Problem set: a nanobody on a RelE/ParE family toxin

The surface that the binder covers is a stretch of helix on the target, where greasy side chains alternate with acidic and polar ones. The target is a type II toxin-antitoxin system RelE/ParE family toxin from Bacteroidota, and the binder is a nanobody. Structures and outcomes alike are computed: each verdict below reports how a structure prediction model sees the interface, and nothing here is measured at the bench.

Target sequence: MRYKLIIQPEVFEDIQQGIDWYNSRQKGLGKRFFNAVQHEYKTLRVNPGFQVRYDEVKCLPVKKFPYMIHYYINEESKTVVIMGVINTYLNPSIWEKRTGKIN
Starting nanobody: QVQLQESGGGLVQPGGSLRLSCAASGSLGSMAKMGWYRQAPGKQREQVATIFEFGMIYYADSVKGRFTISRDNAKNTVYLQMNSLKPEDTAVYYCNARTSRGPFGGDRSWGQGTQVTVSS

A model of the two together, with the target as the first chain:
Amino acid sequence: MRYKLIIQPEVFEDIQQGIDWYNSRQKGLGKRFFNAVQHEYKTLRVNPGFQVRYDEVKCLPVKKFPYMIHYYINEESKTVVIMGVINTYLNPSIWEKRTGKIN
Amino acid sequence: QVQLQESGGGLVQPGGSLRLSCAASGSLGSMAKMGWYRQAPGKQREQVATIFEFGMIYYADSVKGRFTISRDNAKNTVYLQMNSLKPEDTAVYYCNARTSRGPFGGDRSWGQGTQVTVSS
């Protein structure tokens, strides 16, 4: 069975900021970053893992980029909620602010 | 600097349609995002729809299924097709854009706004 993805509004800005960053480093790298994120979405639709606690936030690395996809699983609705696409080396406080606003 | 020119606002009956346009000019470079905000009298400005690179699109919940944002890259123009309009869609609609210059942004610009009024 496949999971439906729900992408929180903040995630669009996360991805666009990543695109801007990688394009500033090398022409075309922003698109490669975007494609890498989309590839990980395919994994989350098929096998996001299982969730021990309803409020447990999980992380999936974006291959070849220092980013993590933060998400949780609603097994009752078979839904994966994407909450962030965040650089691995950023201050955890960004994440703490978002977990206070779980929708 | 990016200059934005909005058009397409007006008076329309409930259930009607309007198409807003926003043409960008000036030092465009690569456009990171273009989109629409609106502000009704006595309310805060809210994001309505934004188109990012590679087909990423945000819609506010209040407009999903009724509004469609699109972009003509050749004309550097973003469109907002507004269908099934309701009185609560009455507002000044503002175009917003940002270029992809540097790691954390580029030029950001606002249009002057176009009035949309939905009334019998």

Numbering runs sequentially along each chain. On the target, the site comprises P9, F12, E13, I15, Q16, I19, D20, N23, G30, K31 and F34. In the starting design, binder CDR2 supplies most of the greasy contact: F52 lies on F12, E13 and Q16, F54 on I19, G30, K31 and F34, M56 on I15, Q16 and F34, and Y58 on P9. Binder E53 hydrogen-bonds to Q16 but sits near D20, which is also acidic. From CDR1, A32 touches Q16 and K33 forms a salt bridge with E13. From CDR3, R98 pairs with D20, S100 hydrogen-bonds to D20, and P103 rests on W21. This design is the first incumbent, the one each variant must beat.

Problem 1. A variant carries the change M56R in CDR2. Does it bring about stronger binding than that of the incumbent?

Solution. No, binding is predicted to weaken greatly, and the incumbent stays. M56 lies against target I15, Q16 and F34, whereas the model finds no reliable placement for R56. A likely reason is that a charged side chain is poorly suited to a largely greasy patch.

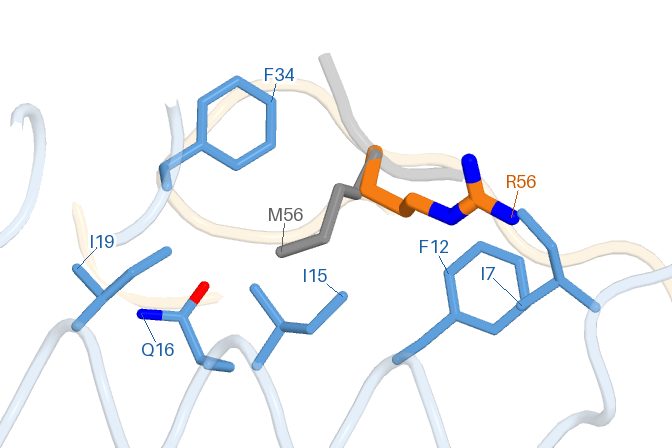
M56R laid onto the earlier design's pose, with the old side chain gray, the new one orange and target residues including I15, Q16 and F34 blue. In every panel, a dashed line is a polar contact in that particular model; the discussion ignores those that don't recur across predictions.

Problem 2. The next variant carries two CDR2 changes, F52Y and F54Y. Is the pair expected to increase the affinity of the binder for the target?

Solution. Yes, an increase is expected, and this variant becomes the incumbent. Both rings keep their old contacts. Y52 adds a hydrogen bond to target E13, and Y54 adds one to N23 and one to the backbone of K31. The added polar groups probably help, though the pair does not show how much each contributes.

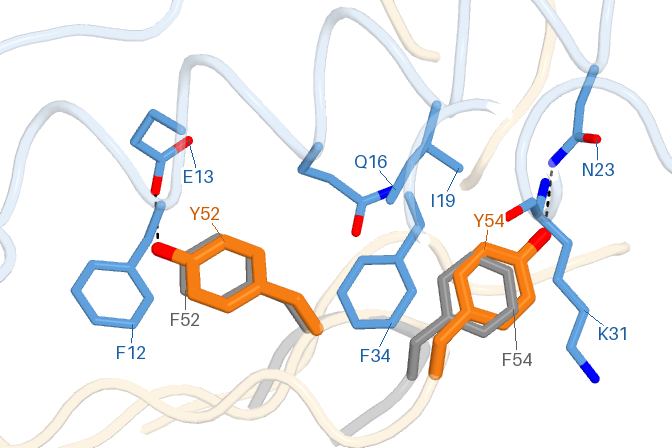
F52Y and F54Y beside target F12, E13, Q16, I19, N23, K31 and F34.

Problem 3. Comment on whether P103R, in CDR3, favours or disfavours binding to the target.

Solution. It does neither: predicted binding is about the same, and the incumbent stays. P103 rests on target W21, and R103 holds no lasting contact. The contact with W21 apparently contributes little.

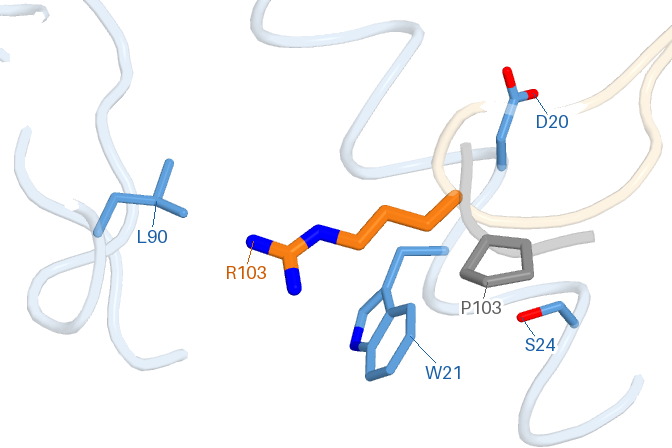
P103R near target D20, W21, S24 and L90.

Problem 4. Which direction does the affinity for the target move with Y52D, in CDR2?

Solution. Sharply downward, by prediction, so the incumbent stays. Y52 covers target F12, E13 and Q16 and hydrogen-bonds to E13, while D52 has no dependable modelled position. Aspartate lacks the ring and brings a negative charge towards the acidic E13, which plausibly accounts for the loss.

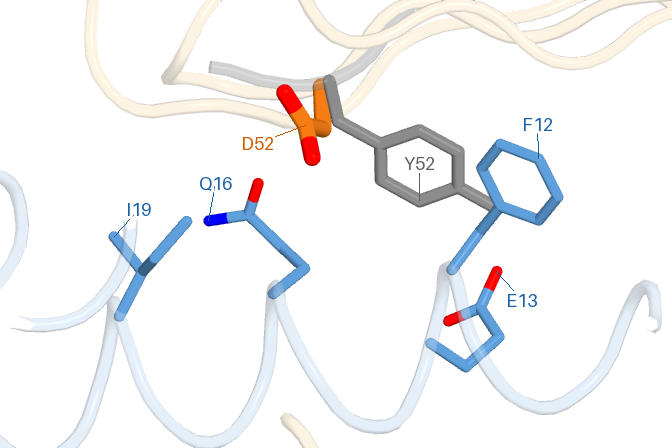
Y52D laid onto the earlier design's pose, near target F12, E13, Q16 and I19.

Problem 5. Do the CDR2 changes M56F and Y58I, made together, compromise recognition of the target?

Solution. Yes, predicted recognition is badly compromised, and the incumbent stays. M56 touches target F12, I15, Q16 and F34, and Y58 touches P9 and F12; neither replacement can be placed with any assurance. Both newcomers are greasy, so polarity is no explanation. The contacts do not say why the pair fails, or which change is to blame.

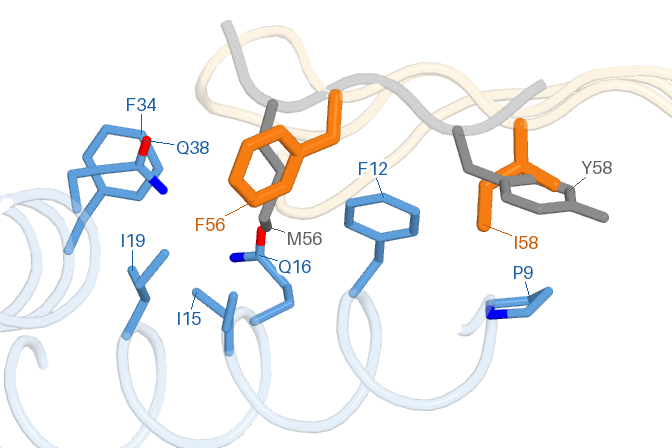
M56F and Y58I near target P9, F12, I15, Q16, I19, F34 and Q38.

Problem 6. Predict the consequence of S100P, in CDR3, for target engagement.

Solution. Probably stronger engagement, and this variant becomes the incumbent. S100 hydrogen-bonds to target D20; P100 gives that up and only grazes the residue. Its neighbour R101 now packs against D20 and hydrogen-bonds to it through its own backbone, while P103 loses W21. Proline is rigid, so it may steady the loop in a useful shape, but this is an inference.

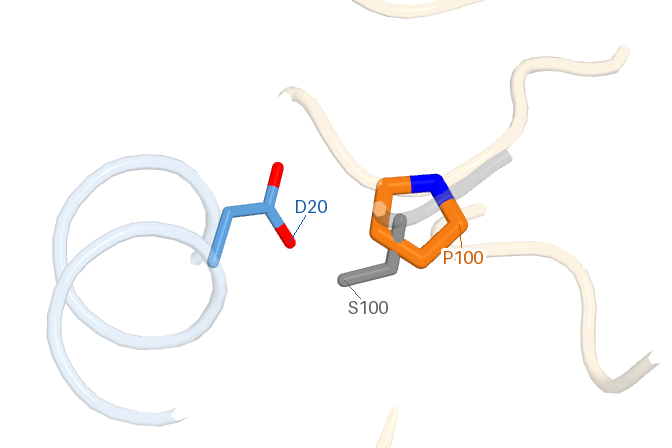
S100P beside target D20.

Problem 7. A variant combines K33F in CDR1 with Y52N in CDR2. Does it bring about stronger binding than that of the incumbent?

Solution. No, much weaker binding is predicted, and the incumbent stays. K33 gives up its salt bridge with target E13, and F33 sits on Q16 instead. N52 hydrogen-bonds to Q16 but loses the tyrosine's contacts with F12 and E13. Binder R98 and R108 both pair with E13, yet this does not compensate. Losing a positive charge and an aromatic ring together is a plausible cause; the two are not separated.

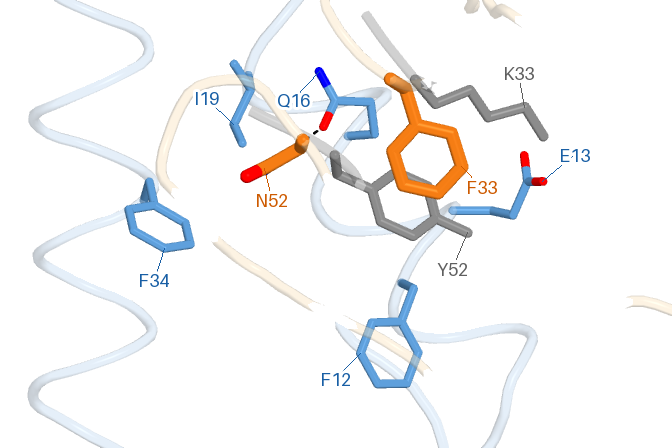
K33F and Y52N near target F12, E13, Q16, I19 and F34.

Problem 8. Is the combination of Y54F in CDR2 and P100T in CDR3 expected to increase the affinity of the binder for the target?

Solution. No; a large decrease is expected, and the incumbent stays. F54 keeps the packing on target I19, G30, K31 and F34 but loses the hydrogen bond to N23. T100 no longer touches D20, and R101 loses its backbone hydrogen bond there. The missing tyrosine hydroxyl may matter, but so may the loop change.

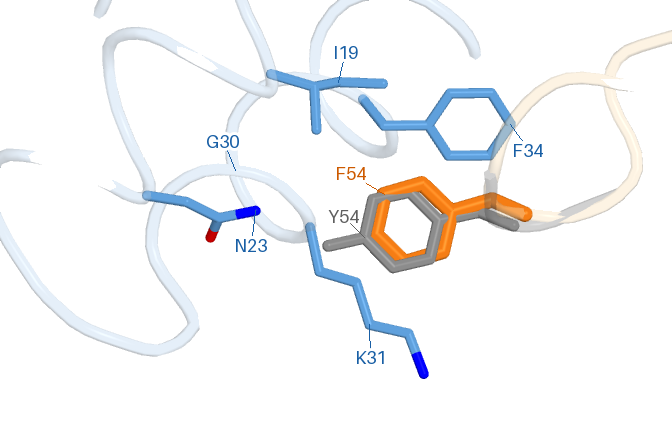
Y54F near target I19, N23, G30, K31 and F34.

Problem 9. Comment on whether Y52R in CDR2 with R101W in CDR3 favours or disfavours binding to the target.

Solution. It strongly disfavours binding, by prediction, and the incumbent stays. Y52 serves target F12, E13 and Q16, and R101 serves D20; the model places neither replacement securely. Arginine's charge could suit E13, so charge alone does not explain the result, and the pair hides which change does the harm.

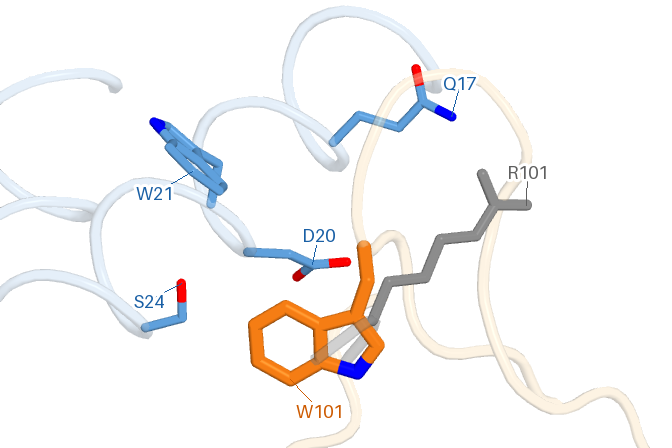
R101W laid onto the earlier design's pose, near target Q17, D20, W21 and S24.

Problem 10. Which direction does the affinity for the target move with E53L in CDR2 and R101Y in CDR3?

Solution. Far downward, by prediction, and the incumbent stays. L53 keeps its backbone hydrogen bond to target Q16 but loses the side-chain one. Y101 still packs on D20 without the backbone hydrogen bond. Leucine also removes the negative charge near D20, but cannot replace the lost polar contact, a likely part of the problem.

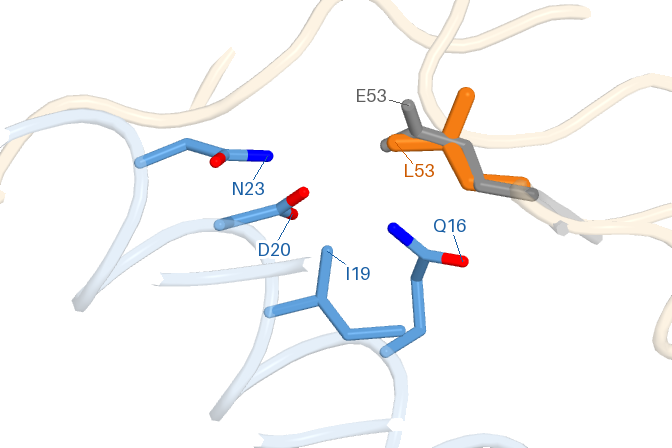
E53L near target Q16, I19, D20 and N23.

Problem 11. Do Y52H and Y54E, both in CDR2, compromise recognition of the target?

Solution. Yes, predicted recognition is severely compromised, and the incumbent stays. The tyrosines cover target F12, E13 and Q16 on one side and I19, G30, K31 and F34 on the other; neither H52 nor E54 gets a trustworthy position. Glutamate might be drawn to K31, but it has no ring to cover the greasy residues, a probable weakness.

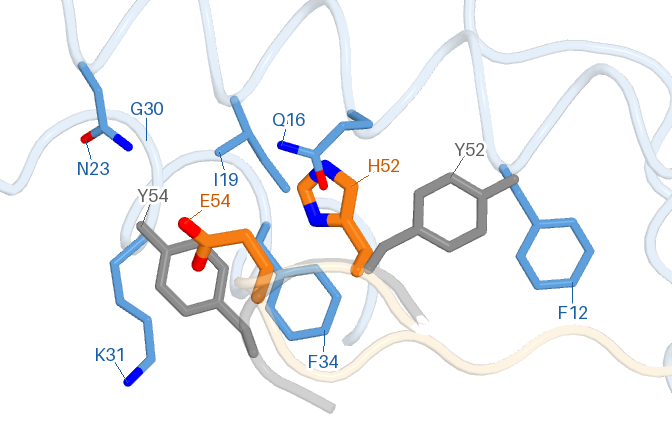
Y52H and Y54E laid onto the earlier design's pose, near target F12, Q16, I19, N23, G30, K31 and F34.

Problem 12. Predict the consequence of L28I in CDR1 with E53S in CDR2 for target engagement.

Solution. Probably stronger engagement, and this variant becomes the incumbent. S53 keeps both hydrogen bonds to target Q16, touches I19 and no longer sets a negative charge near D20. Relief of that repulsion is the likeliest reason. Residue 28 makes no lasting contact before or after, though its share is not tested separately.

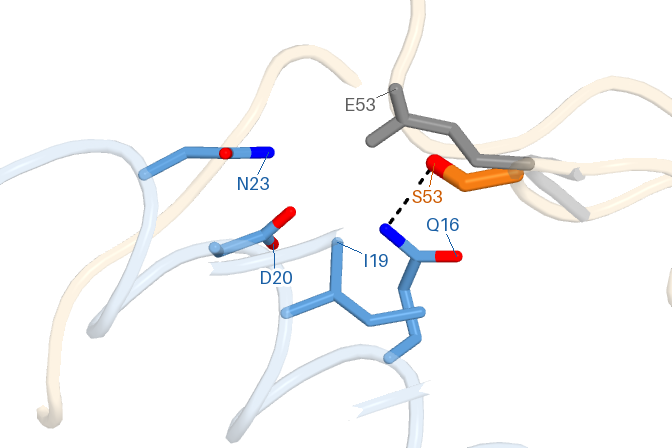
E53S near target Q16, I19, D20 and N23.

Problem 13. Does a variant with Y52F in CDR2 and P103Y in CDR3 bring about stronger binding than that of the incumbent?

Solution. No, binding is predicted to weaken, and the incumbent stays. F52 still covers target F12, E13 and Q16 but loses the hydrogen bond to E13. Residue 103 has no lasting contact either way. The lost hydroxyl is the natural suspect, not a proven one.

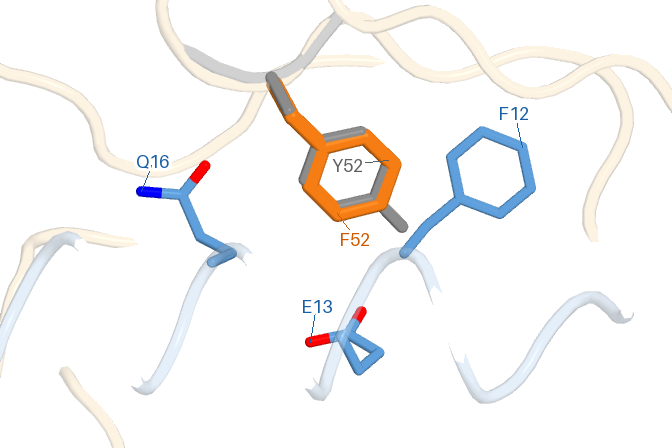
Y52F near target F12, E13 and Q16.

Problem 14. Is the CDR2 pair Y54R and M56V expected to increase the affinity of the binder for the target?

Solution. No; a large decrease is expected, and the incumbent stays. Y54 packs around target I19, G30, K31 and F34, and M56 on F12, I15 and F34; both replacements lack a credible placement. Arginine brings positive charge towards K31, and valine is smaller than methionine. Either could hurt.

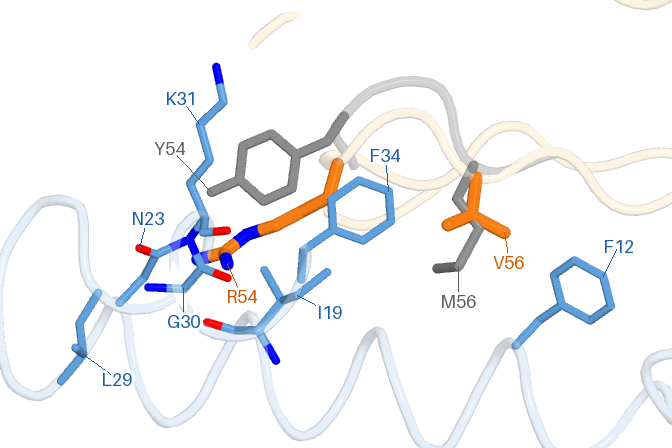
Y54R and M56V laid onto the earlier design's pose, near target F12, I19, N23, L29, G30, K31 and F34.

Problem 15. P103R returns, now on the current incumbent. Comment on whether it favours or disfavours binding to the target.

Solution. It does neither: predicted binding is about the same, and the incumbent stays. Neither P103 nor R103 keeps a lasting contact with the target, which fits the flat result.

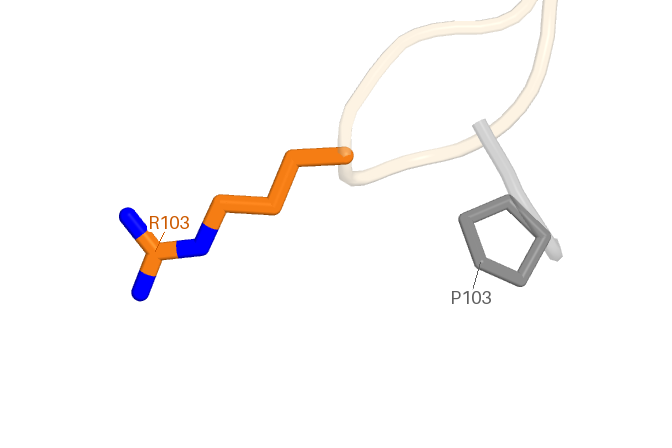
P103R, with the old binder laid onto the new pose and no target residue close enough to be drawn.

Problem 16. Which direction does the affinity for the target move with Y54V in CDR2 and R101Y in CDR3?

Solution. Steeply downward, by prediction, and the incumbent stays. V54 touches only target I19 and F34, losing G30, K31 and both hydrogen bonds. Y101 keeps the backbone hydrogen bond to D20 and gains Q17. Valine's small, ringless side chain is the likelier cause, though the changes come together.

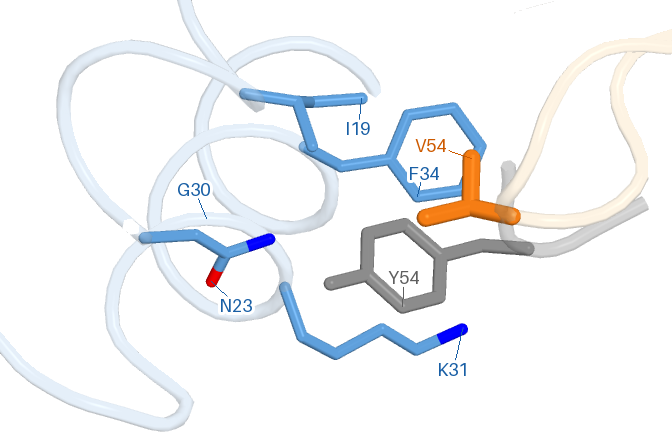
Y54V near target I19, N23, G30, K31 and F34.

The best design overall is therefore the variant from Problem 12, which carries L28I, F52Y, E53S, F54Y and S100P and is predicted to bind far better than the starting nanobody.

Final nanobody: QVQLQESGGGLVQPGGSLRLSCAASGSIGSMAKMGWYRQAPGKQREQVATIYSYGMIYYADSVKGRFTISRDNAKNTVYLQMNSLKPEDTAVYYCNARTPRGPFGGDRSWGQGTQVTVSS

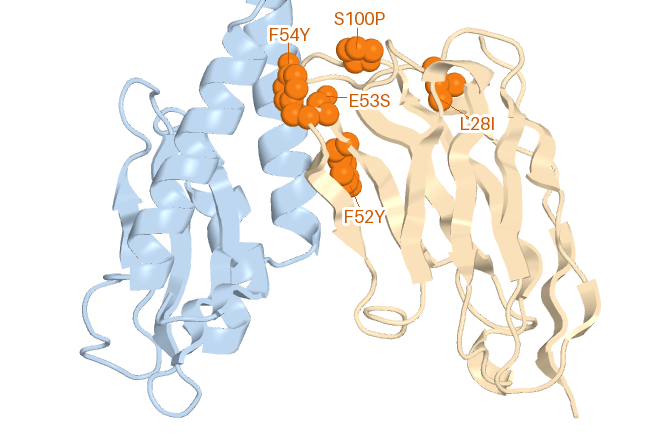
The whole final complex, target pale blue and binder pale orange, with the side chains that differ from the start as orange spheres.

What does this target want from a binder? The predictions favor tyrosine at binder positions 52 and 54: a ring to cover the greasy helix residues and a hydroxyl to reach E13 from one and N23 and the K31 backbone from the other. Aspartate at 52 fails alone; the other replacements at both positions fail only in pairs, so their share is less certain. Position 56 favors methionine and should not take arginine; phenylalanine and valine fail there only in company. Position 53 favors a small polar residue that bonds to Q16 without adding negative charge near D20, with leucine a doubtful choice. Positive charge suits E13 and D20, as K33 and R98 show, though R98 is never varied and K33 only within a pair. Proline is favored at 100, and R101 is best left alone, since every variant that changes it loses, always alongside another change. Position 103 tolerates arginine and offers little to gain.